# Side-chain changes in a minibinder against a Didymellaceae kinesin light chain

The surface covered by the binder lay toward the C-terminal end of the target, a kinesin light chain sequence from Didymellaceae that may represent a single domain. It was largely helical and mixed hydrophobic side chains with polar and charged ones. The 82-residue minibinder met it through its second helix. Every structure and binding effect described here was computed by a predictive model, and none was measured.

Target sequence: MVMGSKHVDTLTSMSNLALALQHQGKYKRAERLSQQSLDGFRETLGKQHPSTLTSMYNLAVVLQCQGRYEKSEELYRQSLRGKAEEIGWNHPSTLMGIDGLASVLQCQGKRAESEQLYRQFEK

Starting binder: SSLRERAERLAREFRREIERALRERVPLEEVERIYYRYRFRVGRLLARALSRGDEEGERAAEAAIRALHAIFQAAEFQIRSQ

Predicted complex (target, then binder):
């Protein structure tokens, strides 16, 4: 399949629109668009590409806002693992990922696990 | 010091750091790094407050998160307007 810059630009625009919809509280629409963008990036650029990992994080945020914590947690973990491997633990995107995972654990009442997550990075 | 006091201190330190960064005209990427470092530190305090049932600390950490975000947004806007 030929992957052109127009396709990646379209996926990026979908991700930005999904973010805007999420900010407006339009969570179902945001989810559909986020999922489509994630699927597209994964297919086009691969599972470990920064755009794919960011799409996972964004979808996790939208699912968390809907109260779908288990799926949200799964996506946060996948995104965090990839970010840590590709750009390291100090990168802003990786720190955002840790905070996001901690947040969804807190929503689930997993308070001890959330605190333990931060202790792994106290150095 | 209490988790409340620590959260409030982090927010004040962040404001000073961002004011310095703006005066020195550091690039947006560095301002982002400062923001995420402080956000992480406050996030840790929030997680600790929740684990301990420290409601005062929880409220203070949440307020600090909001303050960090507002300060960062203002700084981002200023940098992008230059």
């Amino acid at each position: 399949m030929v992957m052109g810059s127009k396709h990646v630009d379209t996926l990026t625009s979908m991700s930005n629109l999904a973010l805007a919809l999420q900010h407006q509280g339009k969570y179902k629409r945001a989810e559909r668009l986020s999922q489509q963008s994630l699927d597209g990036f994964r297919e086009t650029l691969g599972k470990q590409h920064p755009s794919t990992l960011t799409s996972m994080y964004n979808l996790a945020v939208v699912l968390q806002c809907q109260g779908r914590y288990e799926k949200s947690e799964e996506l946060y973990r996948q995104s965090l693992r990839g970010k840590a491997e590709e750009i390291g633990w100090n990168h802003p995107s990786t720190l955002m990922g840790i905070d996001g995972l901690a947040s969804v654990l807190q929503c689930q009442g997993k308070r001890a696990e959330s605190e333990q997550l931060y202790r792994q990075f106290e150095k | 010091s209490s988790l409340r006091e620590r959260a409030e201190r982090l927010a004040r330190e962040f404001r000073r750091e961002i004011e310095r960064a703006l005066r020195e005209r550091v690039p947006l990427e560095e301002v982002e790094r400062i923001y995420y470092r402080y956000r992480f530190r406050v996030g840790r305090l929030l997680a600790r407050a929740l684990s301990r049932g420290d409601e005062e600390g929880e409220r203070a950490a949440e307020a600090a998160i909001r303050a960090l975000h507002a300060i960062f947004q203002a700084a981002e806007f200023q940098i992008r307007s230059q």

At the outset, binder Arg33 and Tyr36 rested against target Pro92, with Tyr36 also reaching Met96. Binder Arg39 formed a salt bridge with target Asp99, and binder Phe40 lay against target Leu95, Ile98 and Tyr118. Farther along the helix, binder Arg44 and Ala47 adjoined target Tyr118, binder Arg48 and Ser51 engaged target Glu115, and binder Leu50 met target Gln106 and Arg111. Each mutant was built from the running best, initially this design, and compared with it. All changes were in the binder.

## 1. Arg48Gln

Arg48Gln underperformed in silico by a wide margin. The arginine, on helix 2, had formed salt bridges with target Glu115 and Glu122. Glutamine still touched Glu115 but, being neutral, could form neither bridge. Binder Arg44 took up the pairing with Glu122, which apparently did not make up for the charge lost beside these acidic residues.

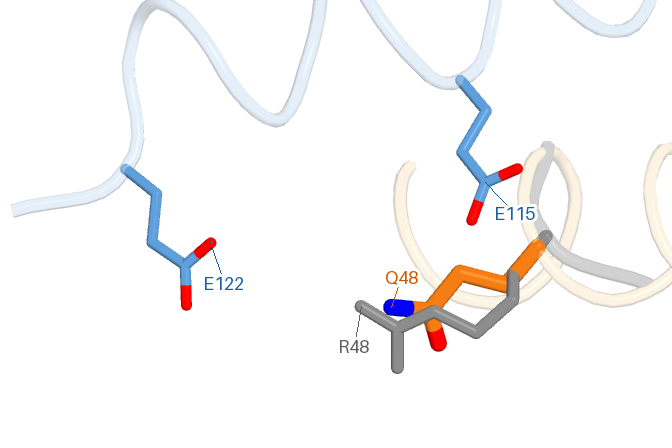
Arg48Gln beside target Glu115 and Glu122, with the old side chain in gray, the new one in orange and target residues in blue. Throughout, dashed lines are the polar contacts of just the one model drawn; the text goes by what most predictions agree on, which may be fewer bonds.

## 2. Tyr36Val

With Tyr36Val, the modelled interface deteriorated sharply. The tyrosine had extended from helix 2 across target Pro92 and Met96, whereas the mutant could not be placed on the target with confidence. Valine is hydrophobic but short and branched, and probably could not cover this patch as a broad ring did.

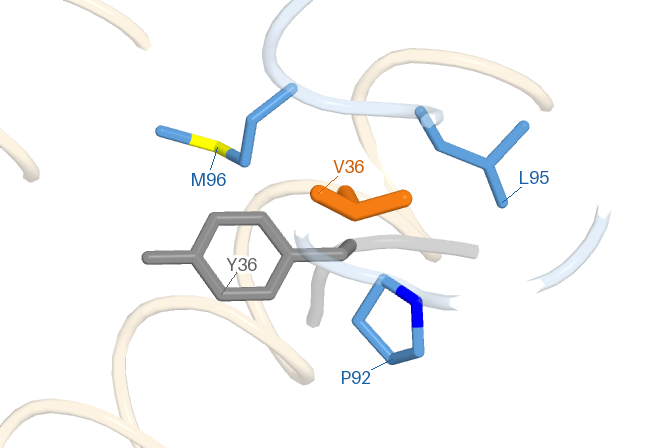
Tyr36Val with target Pro92, Leu95 and Met96.

## 3. Gly43Arg

Gly43Arg was far inferior by the score. The glycine, in the middle of the binding helix, had only grazed target Asp99 and Tyr118. Arginine added a salt bridge to the former and a hydrogen bond to the latter, so the contacts alone did not explain the result. A long side chain may have crowded a close approach between the helices, where binder Arg39 already paired with Asp99.

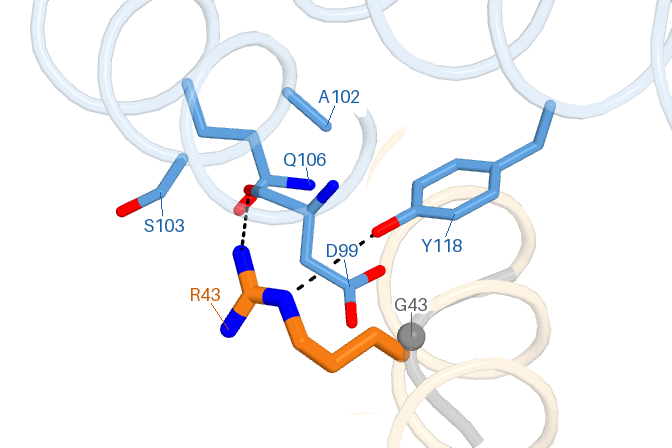
Gly43Arg among target Asp99, Ala102, Ser103, Gln106 and Tyr118.

## 4. Leu50Gln

The predicted effect of Leu50Gln was strongly negative. Leucine had rested against target Gln106 and Arg111 at one end of the interface, and with glutamine no reliable binding arrangement emerged. Both target residues have polar tips on hydrocarbon stems, which may have suited a nonpolar neighbor better than an amide.

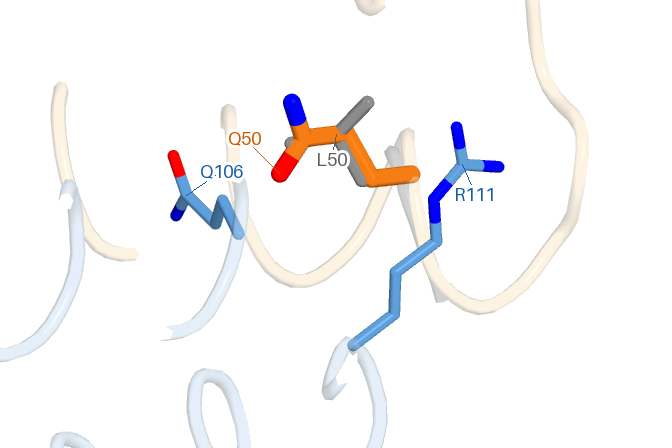
Leu50Gln, with the mutant laid onto the earlier design's pose, near target Gln106 and Arg111.

## 5. Phe40Ile

The Phe40Ile mutant was predicted to bind much more weakly. Phenylalanine had sat among target Leu95, Ile98 and Tyr118, but isoleucine only brushed Leu95 and Glu122. The binder shifted, separating its Ala47 from target Tyr118 and its Leu50 from target Gln106, and breaking the bridge from its Arg48 to target Glu122. Hydrophobicity alone thus seemed insufficient without the ring's shape and reach.

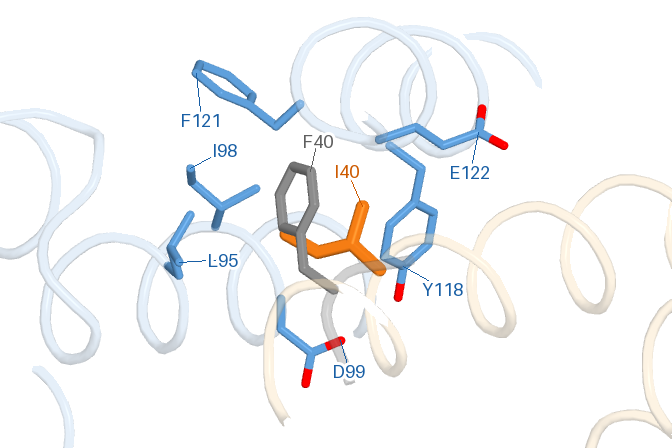
Phe40Ile with target Leu95, Ile98, Asp99, Tyr118, Phe121 and Glu122.

## 6. Phe40Leu/Arg48Tyr

Phe40Leu/Arg48Tyr heavily underperformed in silico. The binder adopted a different orientation, in which neither new residue kept a consistent hold on the target. Gone were both the ring against target Leu95, Ile98 and Tyr118 and the salt bridges to target Glu115 and Glu122. Either loss could have mattered, and their shares could not be separated.

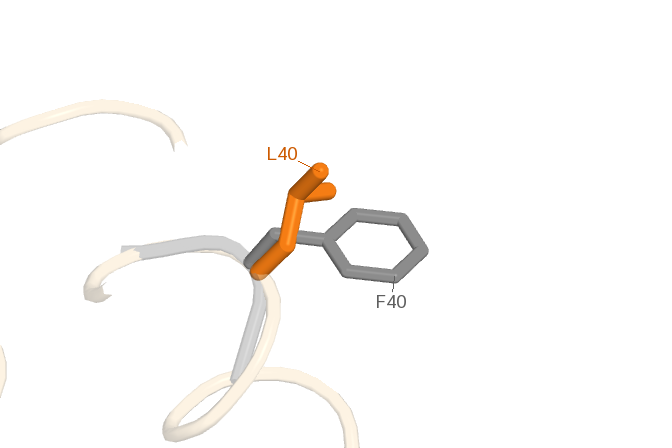
Phe40Leu, with the old binder laid onto the new pose and no target residue close enough to be drawn.

## 7. Tyr36Trp/Phe40Trp

For Tyr36Trp/Phe40Trp, the modelled interface deteriorated greatly. In a rearranged complex, binder Trp36 kept target Pro92, exchanged Met96 for Leu95 and hydrogen-bonded to the backbone of Asn90. Binder Trp40 met target Phe121 in place of Leu95, Ile98 and Tyr118. Both positions remained aromatic, but the two larger rings together apparently did not fit the original arrangement.

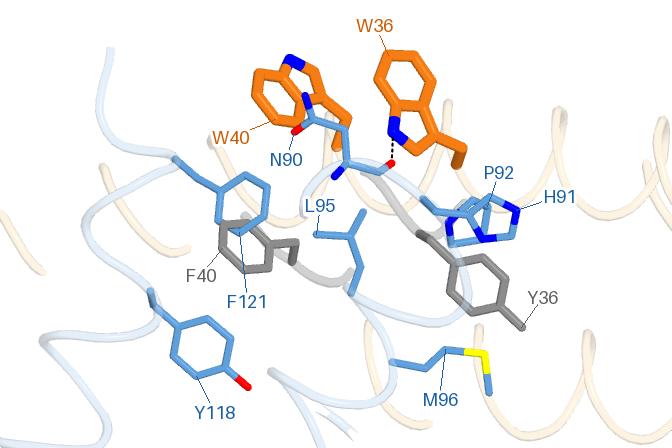
Tyr36Trp/Phe40Trp with target Asn90, His91, Pro92, Leu95, Met96, Tyr118 and Phe121.

## 8. Arg37Asp

Arg37Asp proved markedly inferior by the score. This helix 2 arginine had made only glancing contact with target Leu95, and aspartate made no lasting contact at all. So small a loss did not account for the outcome. The charge reversal may have been unfavorable near a surface bearing several acidic groups, or aspartate, a poor helix former, may have unsettled the binding helix.

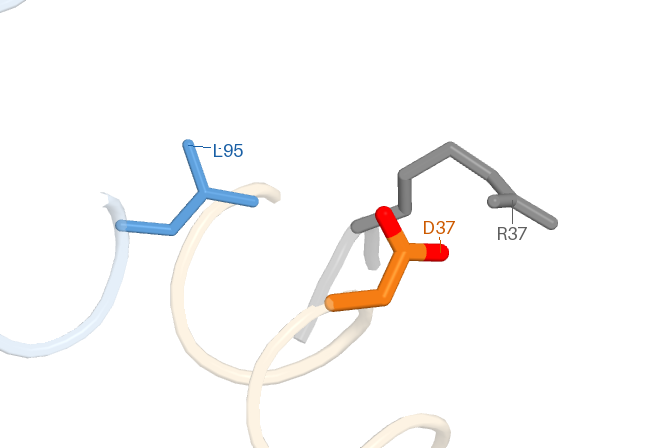
Arg37Asp near target Leu95.

## 9. Tyr36Arg

Tyr36Arg had a large negative predicted effect. The model no longer settled on a placement for the binder once the ring covering target Pro92 and Met96 was replaced. Arginine has the length that valine lacked, but it is flexible and charged. The two results together suggested that this patch suited a flat, mostly nonpolar group.

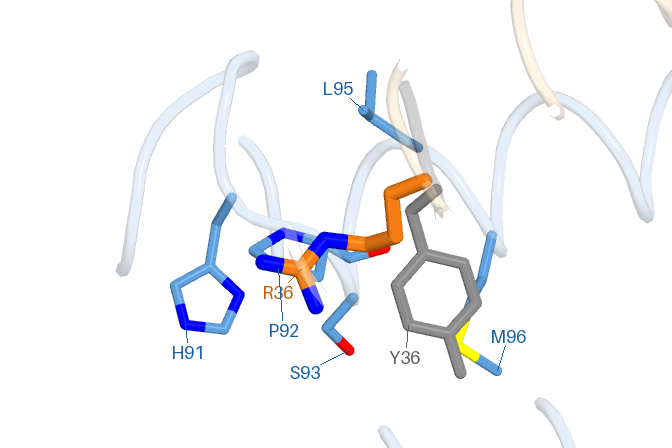
Tyr36Arg, with the mutant laid onto the earlier design's pose, near target His91, Pro92, Ser93, Leu95 and Met96.

## 10. Glu62Arg

The Glu62Arg mutant was predicted to bind more tightly, and it became the running best. Position 62 lay on helix 3, and neither residue made persistent contact with the target, so no direct interaction explained the gain. The reversal made the binder more positive and may have acted through long-range electrostatics or the way its helices sat together.

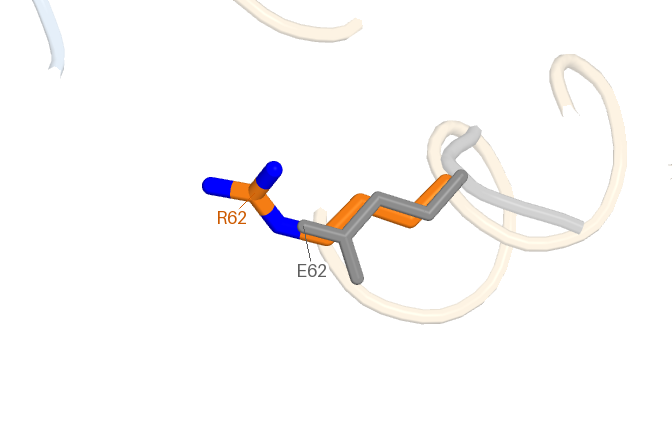
Glu62Arg, with no target residue close enough to be drawn.

## 11. Tyr36His/Phe40Ala

Tyr36His/Phe40Ala underperformed severely in silico. The binder sat differently, with its His36 touching target Pro92 and hydrogen-bonding to the Asn90 backbone, but no longer reaching Met96. In the running best, binder Phe40 had contacted target Leu95, Ile98, Asp99, Tyr118 and Phe121, and alanine retained none of these. The smaller side chains probably covered too little nonpolar surface, although neither change was tested alone.

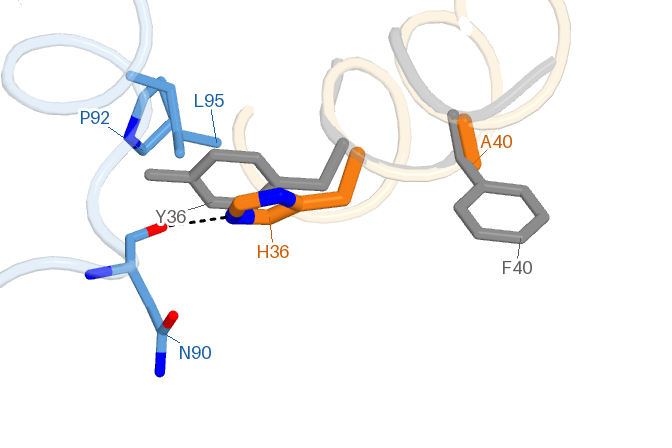
Tyr36His/Phe40Ala, with the old binder laid onto the new pose, near target Asn90, Pro92 and Leu95.

## 12. Ala47Val

Ala47Val caused the modelled interface to deteriorate substantially. The alanine had fitted against target Glu115 and Tyr118, while the valine mutant yielded no dependable complex. Two extra methyl groups may have been too much for this space, and valine also favors helices less. Position 47 lay one turn from binder Gly43, where added bulk had likewise been unfavorable.

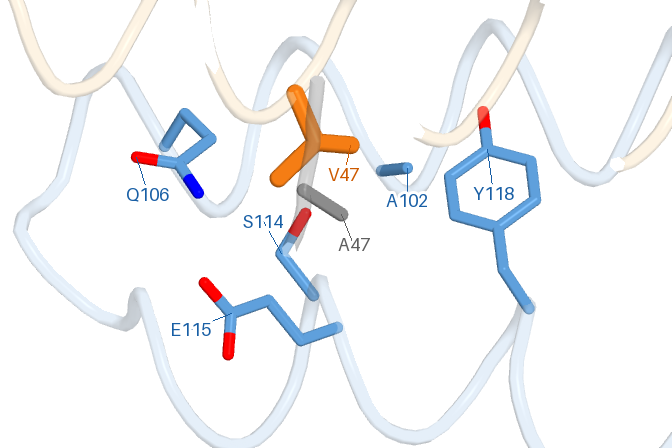
Ala47Val among target Ala102, Gln106, Ser114, Glu115 and Tyr118.

## 13. Phe14Ala/Glu32Met

Phe14Ala/Glu32Met was superior by the score and became the running best, with Glu62Arg retained. Position 14, on helix 1, stayed clear of the target throughout. On helix 2, Met32 reached target Pro92, which the glutamate had not engaged. Binder Glu29 also met Pro92, binder Arg33 hydrogen-bonded to the target's Asn90 backbone, and binder Tyr36 moved from Pro92 to Leu95. Binder Arg44 and Ala47 both lost contact with target Tyr118.

A flexible, nonpolar methionine is a plausible partner for a proline ring. However, removing Phe14 could also have adjusted the helical bundle, so the gain could be assigned only to the pair.

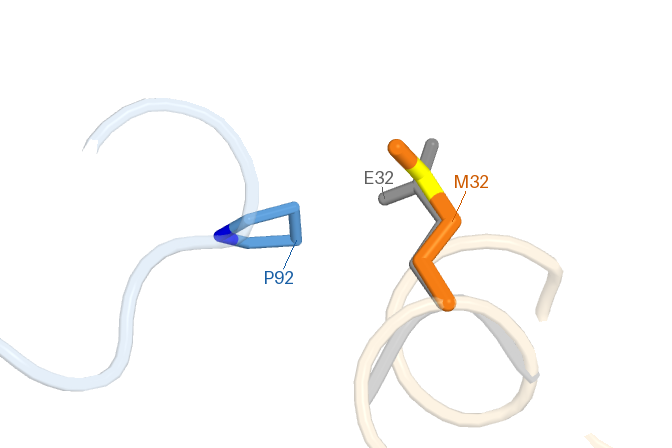
Glu32Met, with the old binder laid onto the new pose, beside target Pro92.

## 14. Tyr36Glu/Leu50Phe

The predicted effect of Tyr36Glu/Leu50Phe was strongly negative. Binder Tyr36 had been covering target Leu95 and Met96, and binder Leu50 had adjoined target Gln106 and Arg111, but the mutant's position on the target was left uncertain. A carboxylate would suit the hydrophobic pair poorly, and a rigid ring might not fit where leucine had. Their separate effects remained unknown.

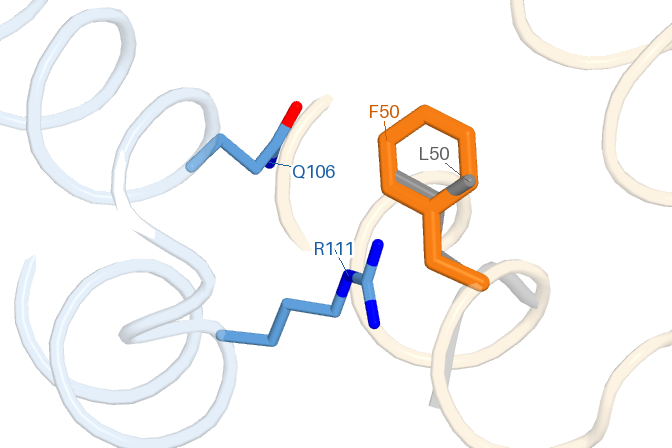
Leu50Phe, with the mutant laid onto the earlier design's pose, near target Gln106 and Arg111.

## 15. Phe40Trp

With Phe40Trp alone, binding was predicted to be far weaker. Phenylalanine now touched target Leu95, Ile98, Asp99, Tyr118, Phe121 and Glu122, whereas tryptophan found no stable partner in a reoriented complex. Taken with the isoleucine, leucine and alanine mutants, this suggested a site closely matched to a phenyl ring in both size and shape.

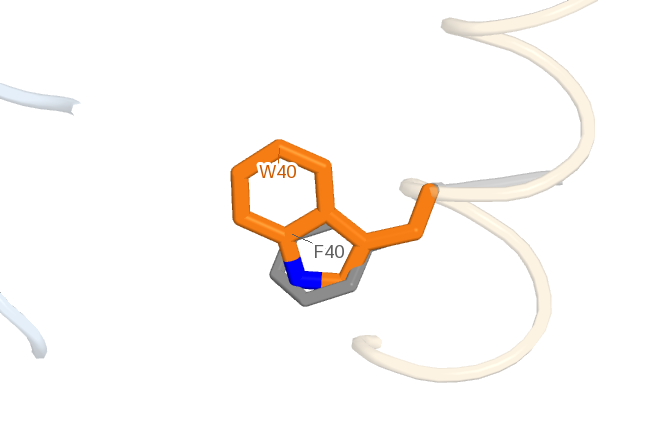
Phe40Trp, with the old binder laid onto the new pose and no target residue close enough to be drawn.

## 16. Arg44Gln

Arg44Gln fell far below the running best by the score. The arginine had lain along target Glu115, Arg119 and Glu122, forming a salt bridge with the last. Glutamine maintained none of these contacts, and the binder docked differently. As at position 48, a shorter, neutral amide seemed unable to replace a long cation beside the target's glutamates.

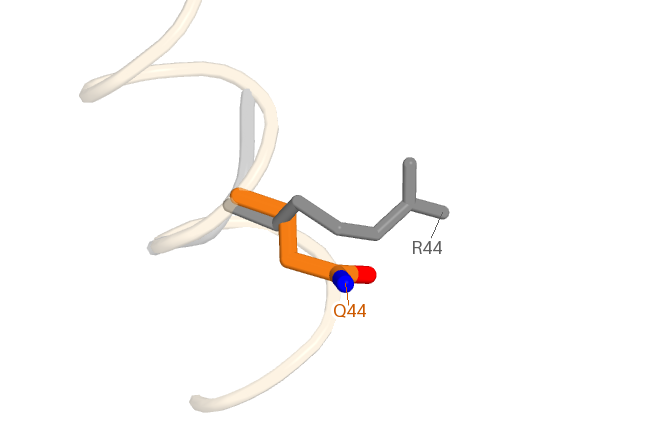
Arg44Gln, with the old binder laid onto the new pose and no target residue close enough to be drawn.

## 17. Arg16Glu

Arg16Glu left the modelled interface essentially unchanged, and it was not carried forward. Neither side chain at this helix 1 position engaged the target. The tolerance of this charge reversal suggested that the effects at positions 37 and 62 depended on location more than on net charge.

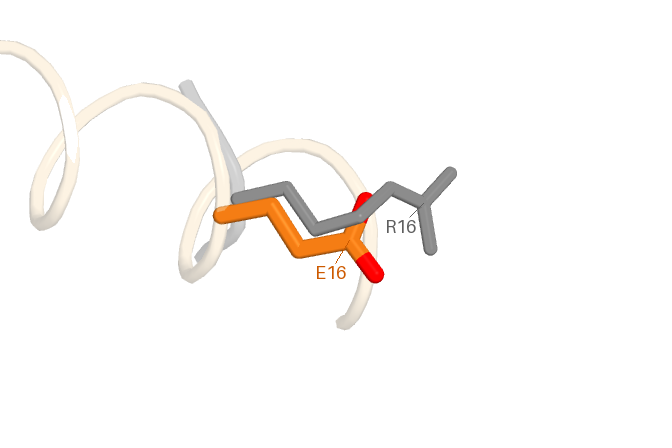
Arg16Glu, with no target residue close enough to be drawn.

## The resulting design and the target's preferences

The best design overall carried Phe14Ala/Glu32Met/Glu62Arg. It far outperformed the starting binder in silico, and its interface was predicted with confidence.

Final binder: SSLRERAERLAREARREIERALRERVPLEEVMRIYYRYRFRVGRLLARALSRGDEEGERAARAAIRALHAIFQAAEFQIRSQ

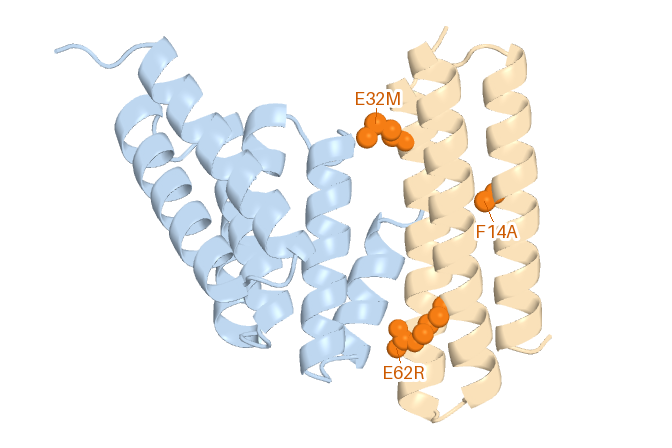
The whole final complex, with the target in pale blue, the binder in pale orange and side chains that differ from the start as orange spheres.

The predictions favored a binding helix centered on two aromatic residues: Phe40 among target Leu95, Ile98, Tyr118 and Phe121, and Tyr36 over target Leu95 and Met96. Nonpolar side chains flanked this center, with binder Leu50 against target Gln106 and Arg111 and binder Met32 against target Pro92, although Met32 was assessed only together with Ala14.

The target's acidic residues were best met by arginine. Binder Arg44 paired with Glu122 and binder Arg48 with Glu115, the latter despite the like charge of nearby target Arg119. Binder Arg39 paired with Asp99, and binder Arg33 and Arg41 bonded to the loop backbone at target Asn90 and Glu122, respectively, but these three arginines were never varied. Arginine was also preferred to an acidic residue at binder positions 37 and 62, for reasons the contacts did not reveal.

The predictions argued against replacing either aromatic residue, neutralizing Arg44 or Arg48, making position 50 polar, and enlarging Gly43 or Ala47, even when the larger side chain offered new polar bonds.